# Redesigning an antibody against a DUF6538 domain

The binder, an antibody Fv, covers strands, loops and an adjoining helical face of a DUF6538 domain-containing protein from Pseudomonadota. The surface mixes charged and hydrophobic side chains.

Target: MAQPIKRGGIYWFRKRVPDDLQTVLSKREEKFSLKTRDPAEARILFARAAAEIEERWSNLRRGQMSLTHKQA

Starting antibody: VH: QVQLVQSGAEVKKPGASVKVSCRASGYTFTDHYISWVRQAPGQGLEWMGWIYPGDGDTDYSQKLQGRVTMTTDTSTNTVYMELRTLQSDDTAVYYCARLDEVDRSGSDYSRMVVWGQGTTVTVSS VL: DVVMTQSPLSLPVTLGQPASISCRSSQSNPLYDLFANDNWFQQGPGQSPRRLIYKASNRDSGVPDRFSGSGSGTDFTLKISRVEAEDVGVYYCMQDVLTPYTFGGGTKVEIK

Predicted starting complex, target first:
Amino acid sequence: MAQPIKRGGIYWFRKRVPDDLQTVLSKREEKFSLKTRDPAEARILFARAAAEIEERWSNLRRGQMSLTHKQA
Amino acid sequence: QVQLVQSGAEVKKPGASVKVSCRASGYTFTDHYISWVRQAPGQGLEWMGWIYPGDGDTDYSQKLQGRVTMTTDTSTNTVYMELRTLQSDDTAVYYCARLDEVDRSGSDYSRMVVWGQGTTVTVSS
Amino acid sequence: DVVMTQSPLSLPVTLGQPASISCRSSQSNPLYDLFANDNWFQQGPGQSPRRLIYKASNRDSGVPDRFSGSGSGTDFTLKISRVEAEDVGVYYCMQDVLTPYTFGGGTKVEIK
């Protein structure tokens, strides 16, 4: 299970971008600060951020299929 | 006291590369991100990316991805920013900065923002 | 990328009078909104920037109490209660939620 990563006393979200989306997003990883030193708050924020990221990836896959069907 | 001291001004031709150094002192170098921010003449501030000296982790703005590389030397507490394939619109003052993350849950005044003095890079043919 | 839009771009102010600068983020992306935050930087002529305000309303160390920040969500304001000569310079808002971190276009404050 992905978990918050502590760096310099602050928790971070880090999650690998699926292979099929790495070119579209021009990155291999979603990474940003959760802006908290509290591990309980970090877990809650991580879960909320993960849900938003998964929804974004789902939307991109729908757009990616449309783009592949329609050239350019 | 926390300081970031940058290397001197550079003049380059289009297509060349530049490597700017930023030496940190007064804190534990490996515990804080160093960002690079540039400012073209008469223009605003543009964040270029950052590096975490503790493990060498980097993020670059998508605009500069493929042209910029940031590295560190922990034996000299120095960060380097290299920008390749320079164009005239890369003419700017380049700043390194320690822009500590802010804790939502508390007021920790040990968090700091410190800027280097800036390095002017001029790209002209 | 999150666009930070400042207004006004130029702000001539009489010494001792208040000044107000606004900043609006372009993004209401749910991920951005979860962590939405604002910072204010001041850059004097020929100087490196310095932070005045973090987390929308917190003054950084050594910043005079005539500077105050407010706002939430997408709309933020920096106020100077009584402008002094040393306040001349360019002010930038900045979001530090999503990379690339982005600055507003700047507001030049000058004494008229």
């Amino acid at each position: 299970m992905a978990q918050p990563i502590k760096r310099g006393g602050i928790y971070w979200f880090r999650k690998r971008v699926p292979d099929d989306l790495q070119t579209v997003l021009s990155k291999r990883e979603e990474k940003f600060s959760l802006k908290t030193r509290d591990p309980a708050e970090a877990r809650i924020l991580f879960a909320r951020a993960a849900a938003e990221i998964e929804e974004r990836w789902s939307n991109l896959r729908r757009g990616q299929m449309s783009l592949t069907h329609k050239q350019a | 006291q926390v300081q970031l001291v940058q290397s001197g001004a550079e003049v380059k031709k289009p297509g060349a590369s530049v490597k700017v150094s930023c030496r940190a002192s007064g804190y534990t170098f490996t515990d804080h991100y160093i960002s690079w921010v540039r400012q073209a003449p008469g223009q605003g501030l543009e964040w270029m990316g950052w590096i975490y000296p503790g493990d060498g982790d980097t993020d670059y703005s998508q605009k500069l991805q493929g042209r910029v590389t940031m590295t560190t030397d922990t034996s000299t507490n120095t960060v380097y920013m290299e920008l390749r394939t320079l164009q005239s619109d890369d003419t700017a003052v380049y700043y390194c900065a320690r822009l500590d993350e802010v804790d939502r849950s508390g007021s920790d005044y040990s968090r700091m923002v410190v800027w280097g003095q800036g390095t002017t890079v001029t790209v002209s043919s | 990328d999150v666009v930070m839009t400042q207004s006004p771009l130029s702000l001539p102010v009489t010494l001792g009078q208040p000044a107000s600068i606004s900043c609006r983020s372009s993004q209401s992306n749910p991920l951005y909104d979860l962590f939405a935050n604002d910072n204010w930087f001041q850059q004097g002529p020929g100087q490196s920037p310095r932070r005045l305000i973090y987390k929308a309303s917190n003054r950084d160390s050594g910043v005079p109490d005539r500077f105050s920040g407010s706002g939430s969500g997408t709309d933020f304001t920096l106020k100077i209660s009584r402008v002094e000569a040393e306040d001349v310079g360019v002010y930038y808002c900045m979001q530090d939620v999503l990379t690339p971190y982005t600055f507003g276009g700047g507001t030049k404050v000058e004494i008229k």

All structures and binding effects are computed, and none has been tested experimentally. Numbering is sequential along each chain. CDR-H1 to H3 are the heavy-chain binding loops, and CDR-L1 to L3 the light-chain ones. Each round modifies the template, the best design so far.

## Round 1: heavy-chain D55P, D57K

Problem: What do proline and lysine do in CDR-H2?

Solution: Predicted affinity decreases sharply. Both aspartates form salt bridges with target R7, and D57 also with target R14 and K31. The variant has no reliable pose, plausibly because lysine repels this basic cluster.

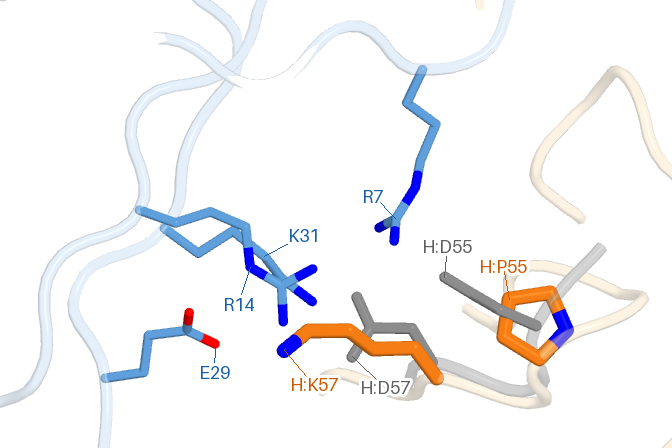
Heavy-chain D55P and D57K overlaid on the template pose near target R7, R14 and K31 (old side chains gray, new orange, target blue). Only one of the repeated predictions is pictured each time, with dashes for its possible hydrogen bonds; the text counts only contacts that most of the models share.

## Round 2: heavy-chain D108Y; light-chain L34Q, F35L

Problem: How do these CDR-H3 and CDR-L1 replacements fare?

Solution: The variant ranks worse. Y108 loses the salt bridge to target R37. Q34 trades packing against target L45, R48 and A49 for a hydrogen bond to R48, while L35 leaves target F32 and L45. Lost charge pairing and hydrophobic cover may both matter.

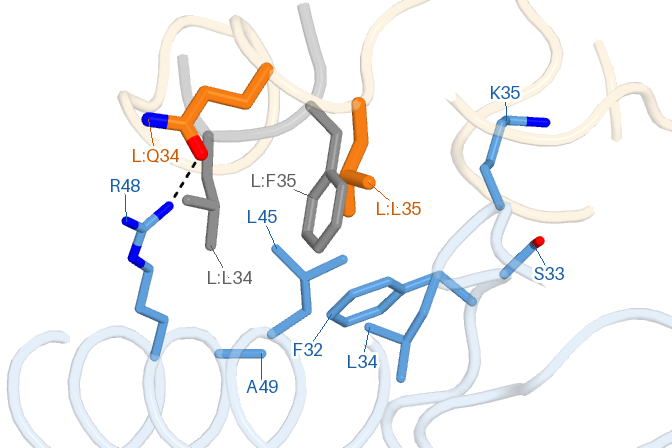
Light-chain L34Q and F35L near target F32, L45 and R48.

## Round 3: heavy-chain D55Q, D57K

Problem: What if glutamine accompanies the CDR-H2 lysine?

Solution: Predicted binding is greatly reduced, again without a dependable pose. Proline alone therefore cannot explain round 1; both variants remove the acids facing target R7.

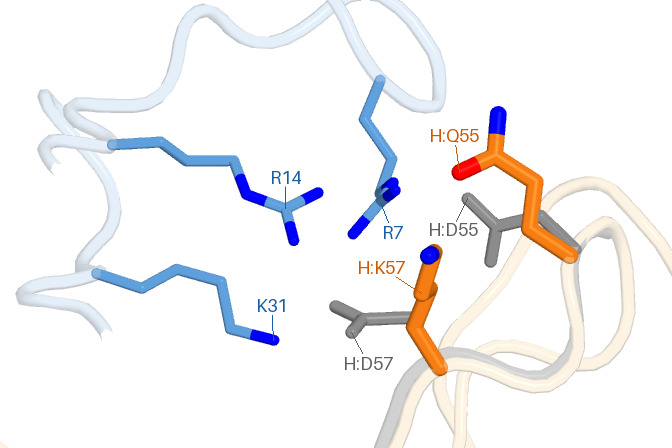
Heavy-chain D55Q and D57K overlaid on the template pose near target R7, R14 and K31.

## Round 4: heavy-chain D57H, R104T, S105R

Problem: What happens when CDR-H2 and CDR-H3 change together?

Solution: The design ranks far worse and cannot be placed confidently. Histidine lacks D57's negative charge, threonine shortens a side chain lying against target K35, and R105 adds positive charge near target R37. Any could contribute.

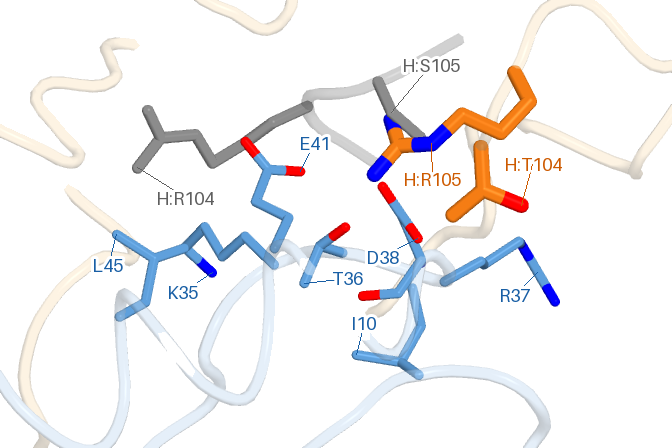
Heavy-chain R104T and S105R overlaid on the template pose near target K35 and R37.

## Round 5: light-chain P30R, Y32L

Problem: How do arginine and leucine affect CDR-L1?

Solution: They are predicted to improve binding, and this becomes the template. R30 keeps proline's packing against target E52 and adds a salt bridge, a likely benefit. Position 32 makes no stable contact either way. The pose also shifts, pairing heavy-chain E101 with target R37.

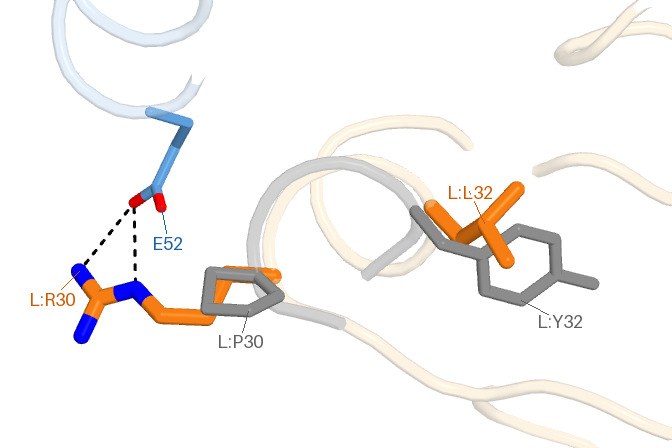
Light-chain P30R and Y32L with target E52.

## Round 6: heavy-chain R111K; light-chain L31W, D96E

Problem: What follows from two charge-preserving replacements and a bulkier CDR-L1 residue?

Solution: Predicted affinity decreases. In CDR-H3, K111 loses contact with target R37. W31 retains target F32 and A49 but exchanges I53 for E52. In CDR-L3, E96 keeps the salt bridge to target K35 without the backbone hydrogen bond. The pose shifts, obscuring the cause.

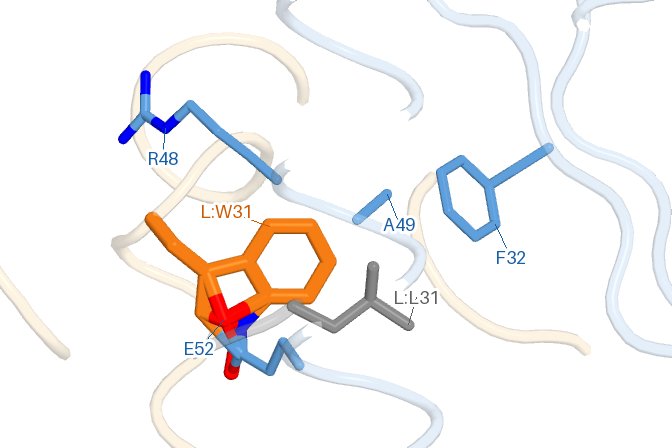
Light-chain L31W near target F32, A49 and E52, with the template overlaid on the new pose.

## Round 7: light-chain L31M, A36W, D96Y

Problem: What do methionine and two aromatics do in CDR-L1 and CDR-L3?

Solution: They are predicted to impair binding. M31 preserves leucine's packing, and W36 finds no lasting partner. Uncharged Y96 gives up the salt bridge to target K35, a plausible cost, although the pose also moves.

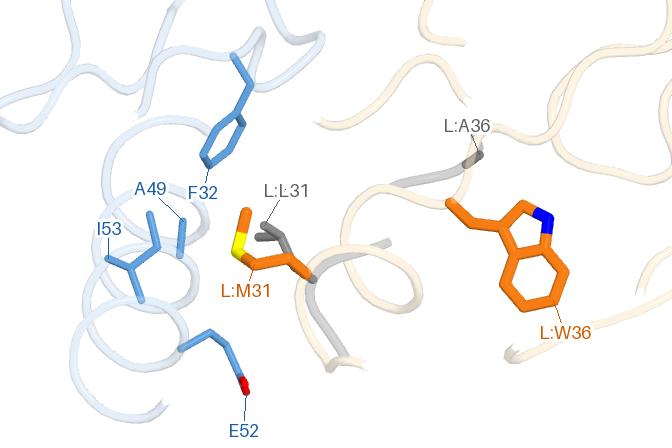
Light-chain L31M and A36W with target F32, A49, E52 and I53.

## Round 8: heavy-chain D103S, R111Y, V113D

Problem: How does rearranging CDR-H3's charges affect binding?

Solution: Predicted affinity falls steeply. S103 and Y111 both lose target R37, and position 113 stays out of contact. The pose shifts, and heavy-chain E101 also releases R37. Losing these acidic partners probably outweighs removing R111's repulsion.

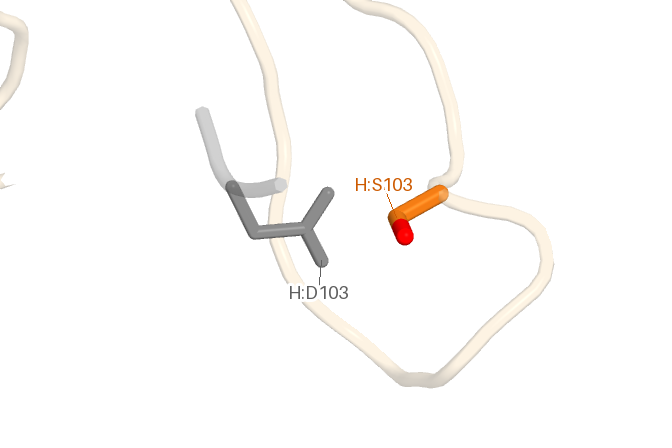
Heavy-chain D103S, with the template overlaid on the new pose and no target residue close enough to draw.

## Round 9: heavy-chain E101D; light-chain T99N, P100I

Problem: What comes of shortening a CDR-H3 acid while altering CDR-L3?

Solution: The variant ranks better and is carried forward. In a shifted pose, residue 101 switches from target R37 to K35 and hydrogen-bonds to target S33. Unlike threonine, N99 packs against target W12 and bonds to the S33 backbone. Position 100 remains uninvolved. Closer engagement of this strand may explain the gain.

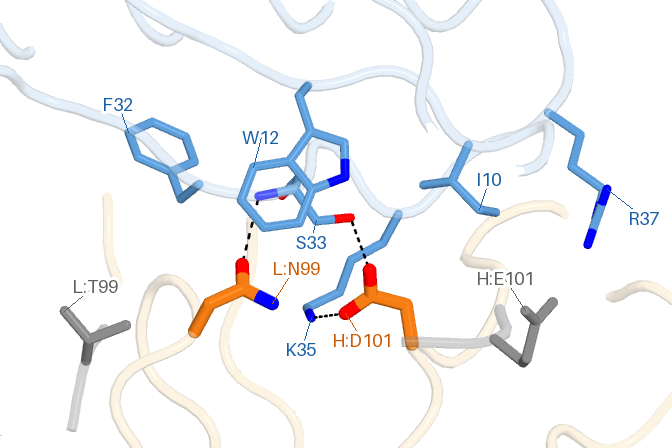
Heavy-chain E101D and light-chain T99N near target W12, S33, K35 and R37.

## Round 10: heavy-chain D57Q; light-chain L31I, L34Y

Problem: How does a neutral amide in CDR-H2 combine with CDR-L1 replacements?

Solution: Predicted binding is much reduced, with no trustworthy pose. Glutamine cannot supply D57's salt bridges, suggesting that lost negative charge matters even without added repulsion. However, the leucines against target R48, A49 and E52 change too.

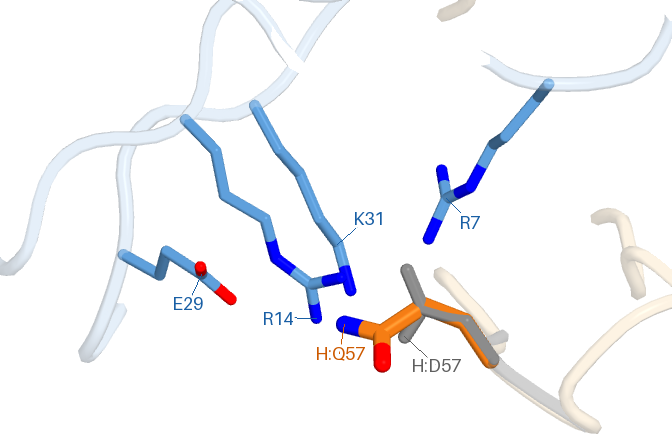
Heavy-chain D57Q overlaid on the template pose near target R7, R14 and K31.

## Round 11: heavy-chain Y33T, G106K; light-chain D96E

Problem: What do these CDR-H1, CDR-H3 and CDR-L3 replacements achieve?

Solution: Predicted affinity increases, giving a new template. The smaller T33 still packs against target W12, K106 only grazes target R37, and E96 keeps the salt bridge to target K35. Heavy-chain D101 loses its bonds, but heavy-chain R104 gains target L34, T36 and E41, perhaps the source of the benefit. No single replacement can be credited.

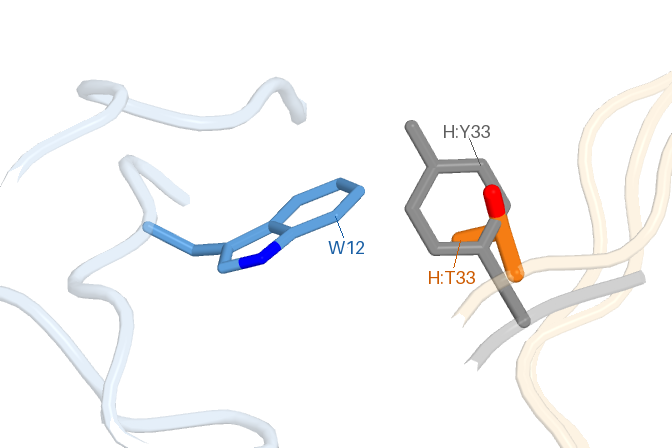
Heavy-chain Y33T beside target W12.

## Round 12: heavy-chain K106Q; light-chain L31K, L98I

Problem: What if lysine leaves CDR-H3 and enters CDR-L1, alongside a CDR-L3 replacement?

Solution: This ranks worse. Q106 loses a marginal contact, and I98 packs against target F32 as leucine does. K31 abandons target A49 and E52, suggesting that this site prefers a nonpolar residue. Heavy-chain D57 also loses its salt bridge to target R14.

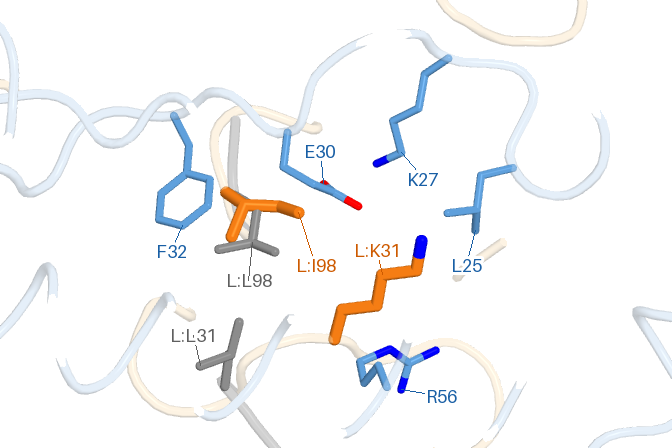
Light-chain L31K and L98I with target F32 and R56, the template overlaid on the new pose.

## Round 13: heavy-chain D55W, D103E; light-chain L98F

Problem: How do larger side chains fare in CDR-H2, CDR-H3 and CDR-L3?

Solution: Predicted binding is reduced. W55 packs against target R7 but cannot form aspartate's salt bridge, a likely penalty. E103 keeps target R37 while losing I10, and F98 retains target F32.

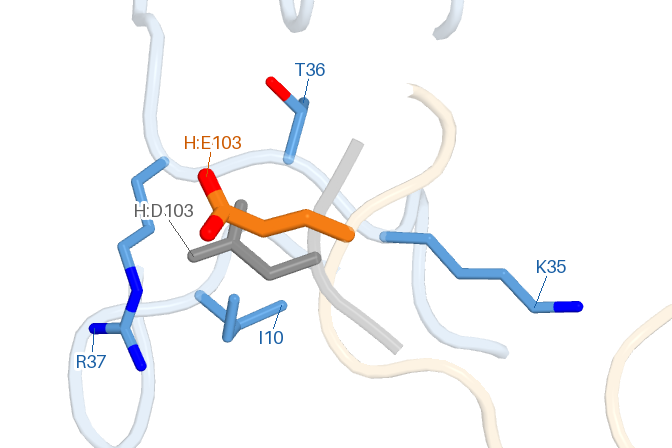
Heavy-chain D103E near target I10 and R37.

## Round 14: heavy-chain W50E, R104M

Problem: What do glutamate in CDR-H2 and methionine in CDR-H3 do?

Solution: The pair is predicted to impair binding. E50 scarcely reaches target W12, whereas tryptophan covers both W12 and K31. M104 holds target K35 but loses L34, T36, E41 and L45. Both replacements appear to sacrifice useful packing.

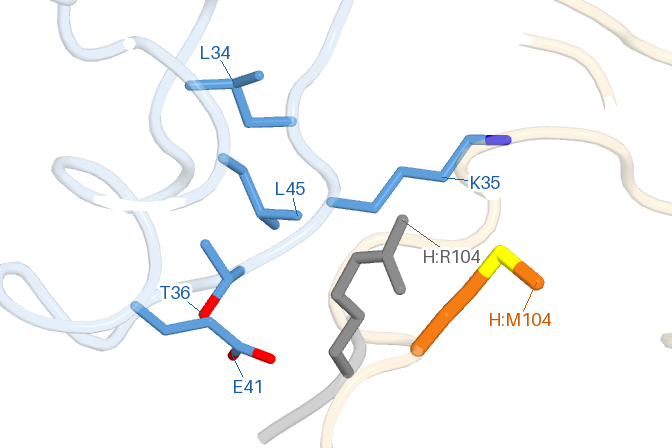
Heavy-chain R104M near target K35, T36, E41 and L45.

## Round 15: heavy-chain V102L; light-chain R30G, E96H

Problem: What happens with leucine in CDR-H3 and two light-chain charges replaced?

Solution: Predicted affinity decreases. Valine only brushes target K35, whereas L102 engages target W12 and S33. Yet G30 loses salt bridges to target E52 and E55, and H96 the one to target K35. Those losses probably dominate.

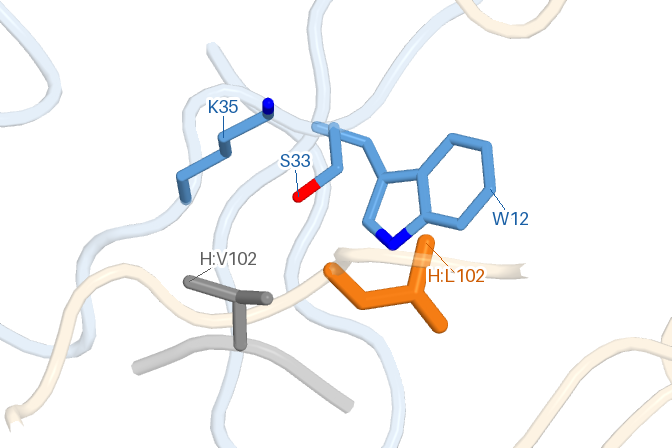
Heavy-chain V102L near target W12, S33 and K35.

## Round 16: heavy-chain D31L, W50Q, V102E

Problem: What follows from one replacement in each heavy-chain loop?

Solution: The design ranks far worse. E102 gains target I10 and S33, but L31 loosens contact with target G8, and Q50 loses target W12 and K31. Heavy-chain T33 also leaves W12, so uncovering that aromatic ring may be costly.

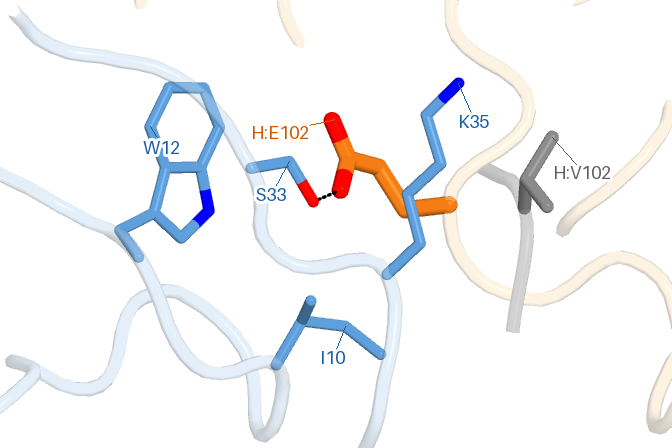
Heavy-chain V102E near target I10, W12 and S33.

## The resulting design

The best design comes from round 11 and ranks far better than the start, with a confidently modeled interface. It carries heavy-chain Y33T, E101D and G106K, and light-chain P30R, Y32L, D96E, T99N and P100I.

Final antibody: VH: QVQLVQSGAEVKKPGASVKVSCRASGYTFTDHTISWVRQAPGQGLEWMGWIYPGDGDTDYSQKLQGRVTMTTDTSTNTVYMELRTLQSDDTAVYYCARLDDVDRSKSDYSRMVVWGQGTTVTVSS VL: DVVMTQSPLSLPVTLGQPASISCRSSQSNRLLDLFANDNWFQQGPGQSPRRLIYKASNRDSGVPDRFSGSGSGTDFTLKISRVEAEDVGVYYCMQEVLNIYTFGGGTKVEIK

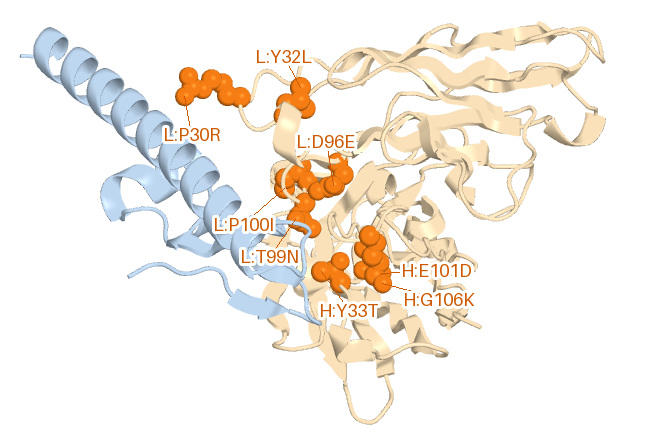
The final complex, with the target pale blue, the binder pale orange and changed side chains as orange spheres.

## What this target wants

Because replacements come in groups, individual preferences are inferences. The predictions favor acids facing the target's basic residues: heavy-chain D55 at R7, D57 at R7, R14 and K31, D103 at R37, and a light-chain acid at position 96 for K35. Light-chain R30 supplies the opposite charge for target E52 and E55.

They also favor aromatic heavy-chain W50 over target W12, long heavy-chain R104 along target K35 and T36, and polar light-chain N99 at the target S33 backbone. Nonpolar light-chain L31, L34 and F35 cover the target's helical face and nearby F32.

The predictions disfavor polar replacements at heavy-chain W50 and trading salt bridges for packing. Above all, avoid removing heavy-chain D57's negative charge: every variant lacking it ranks far worse and has no reliable pose.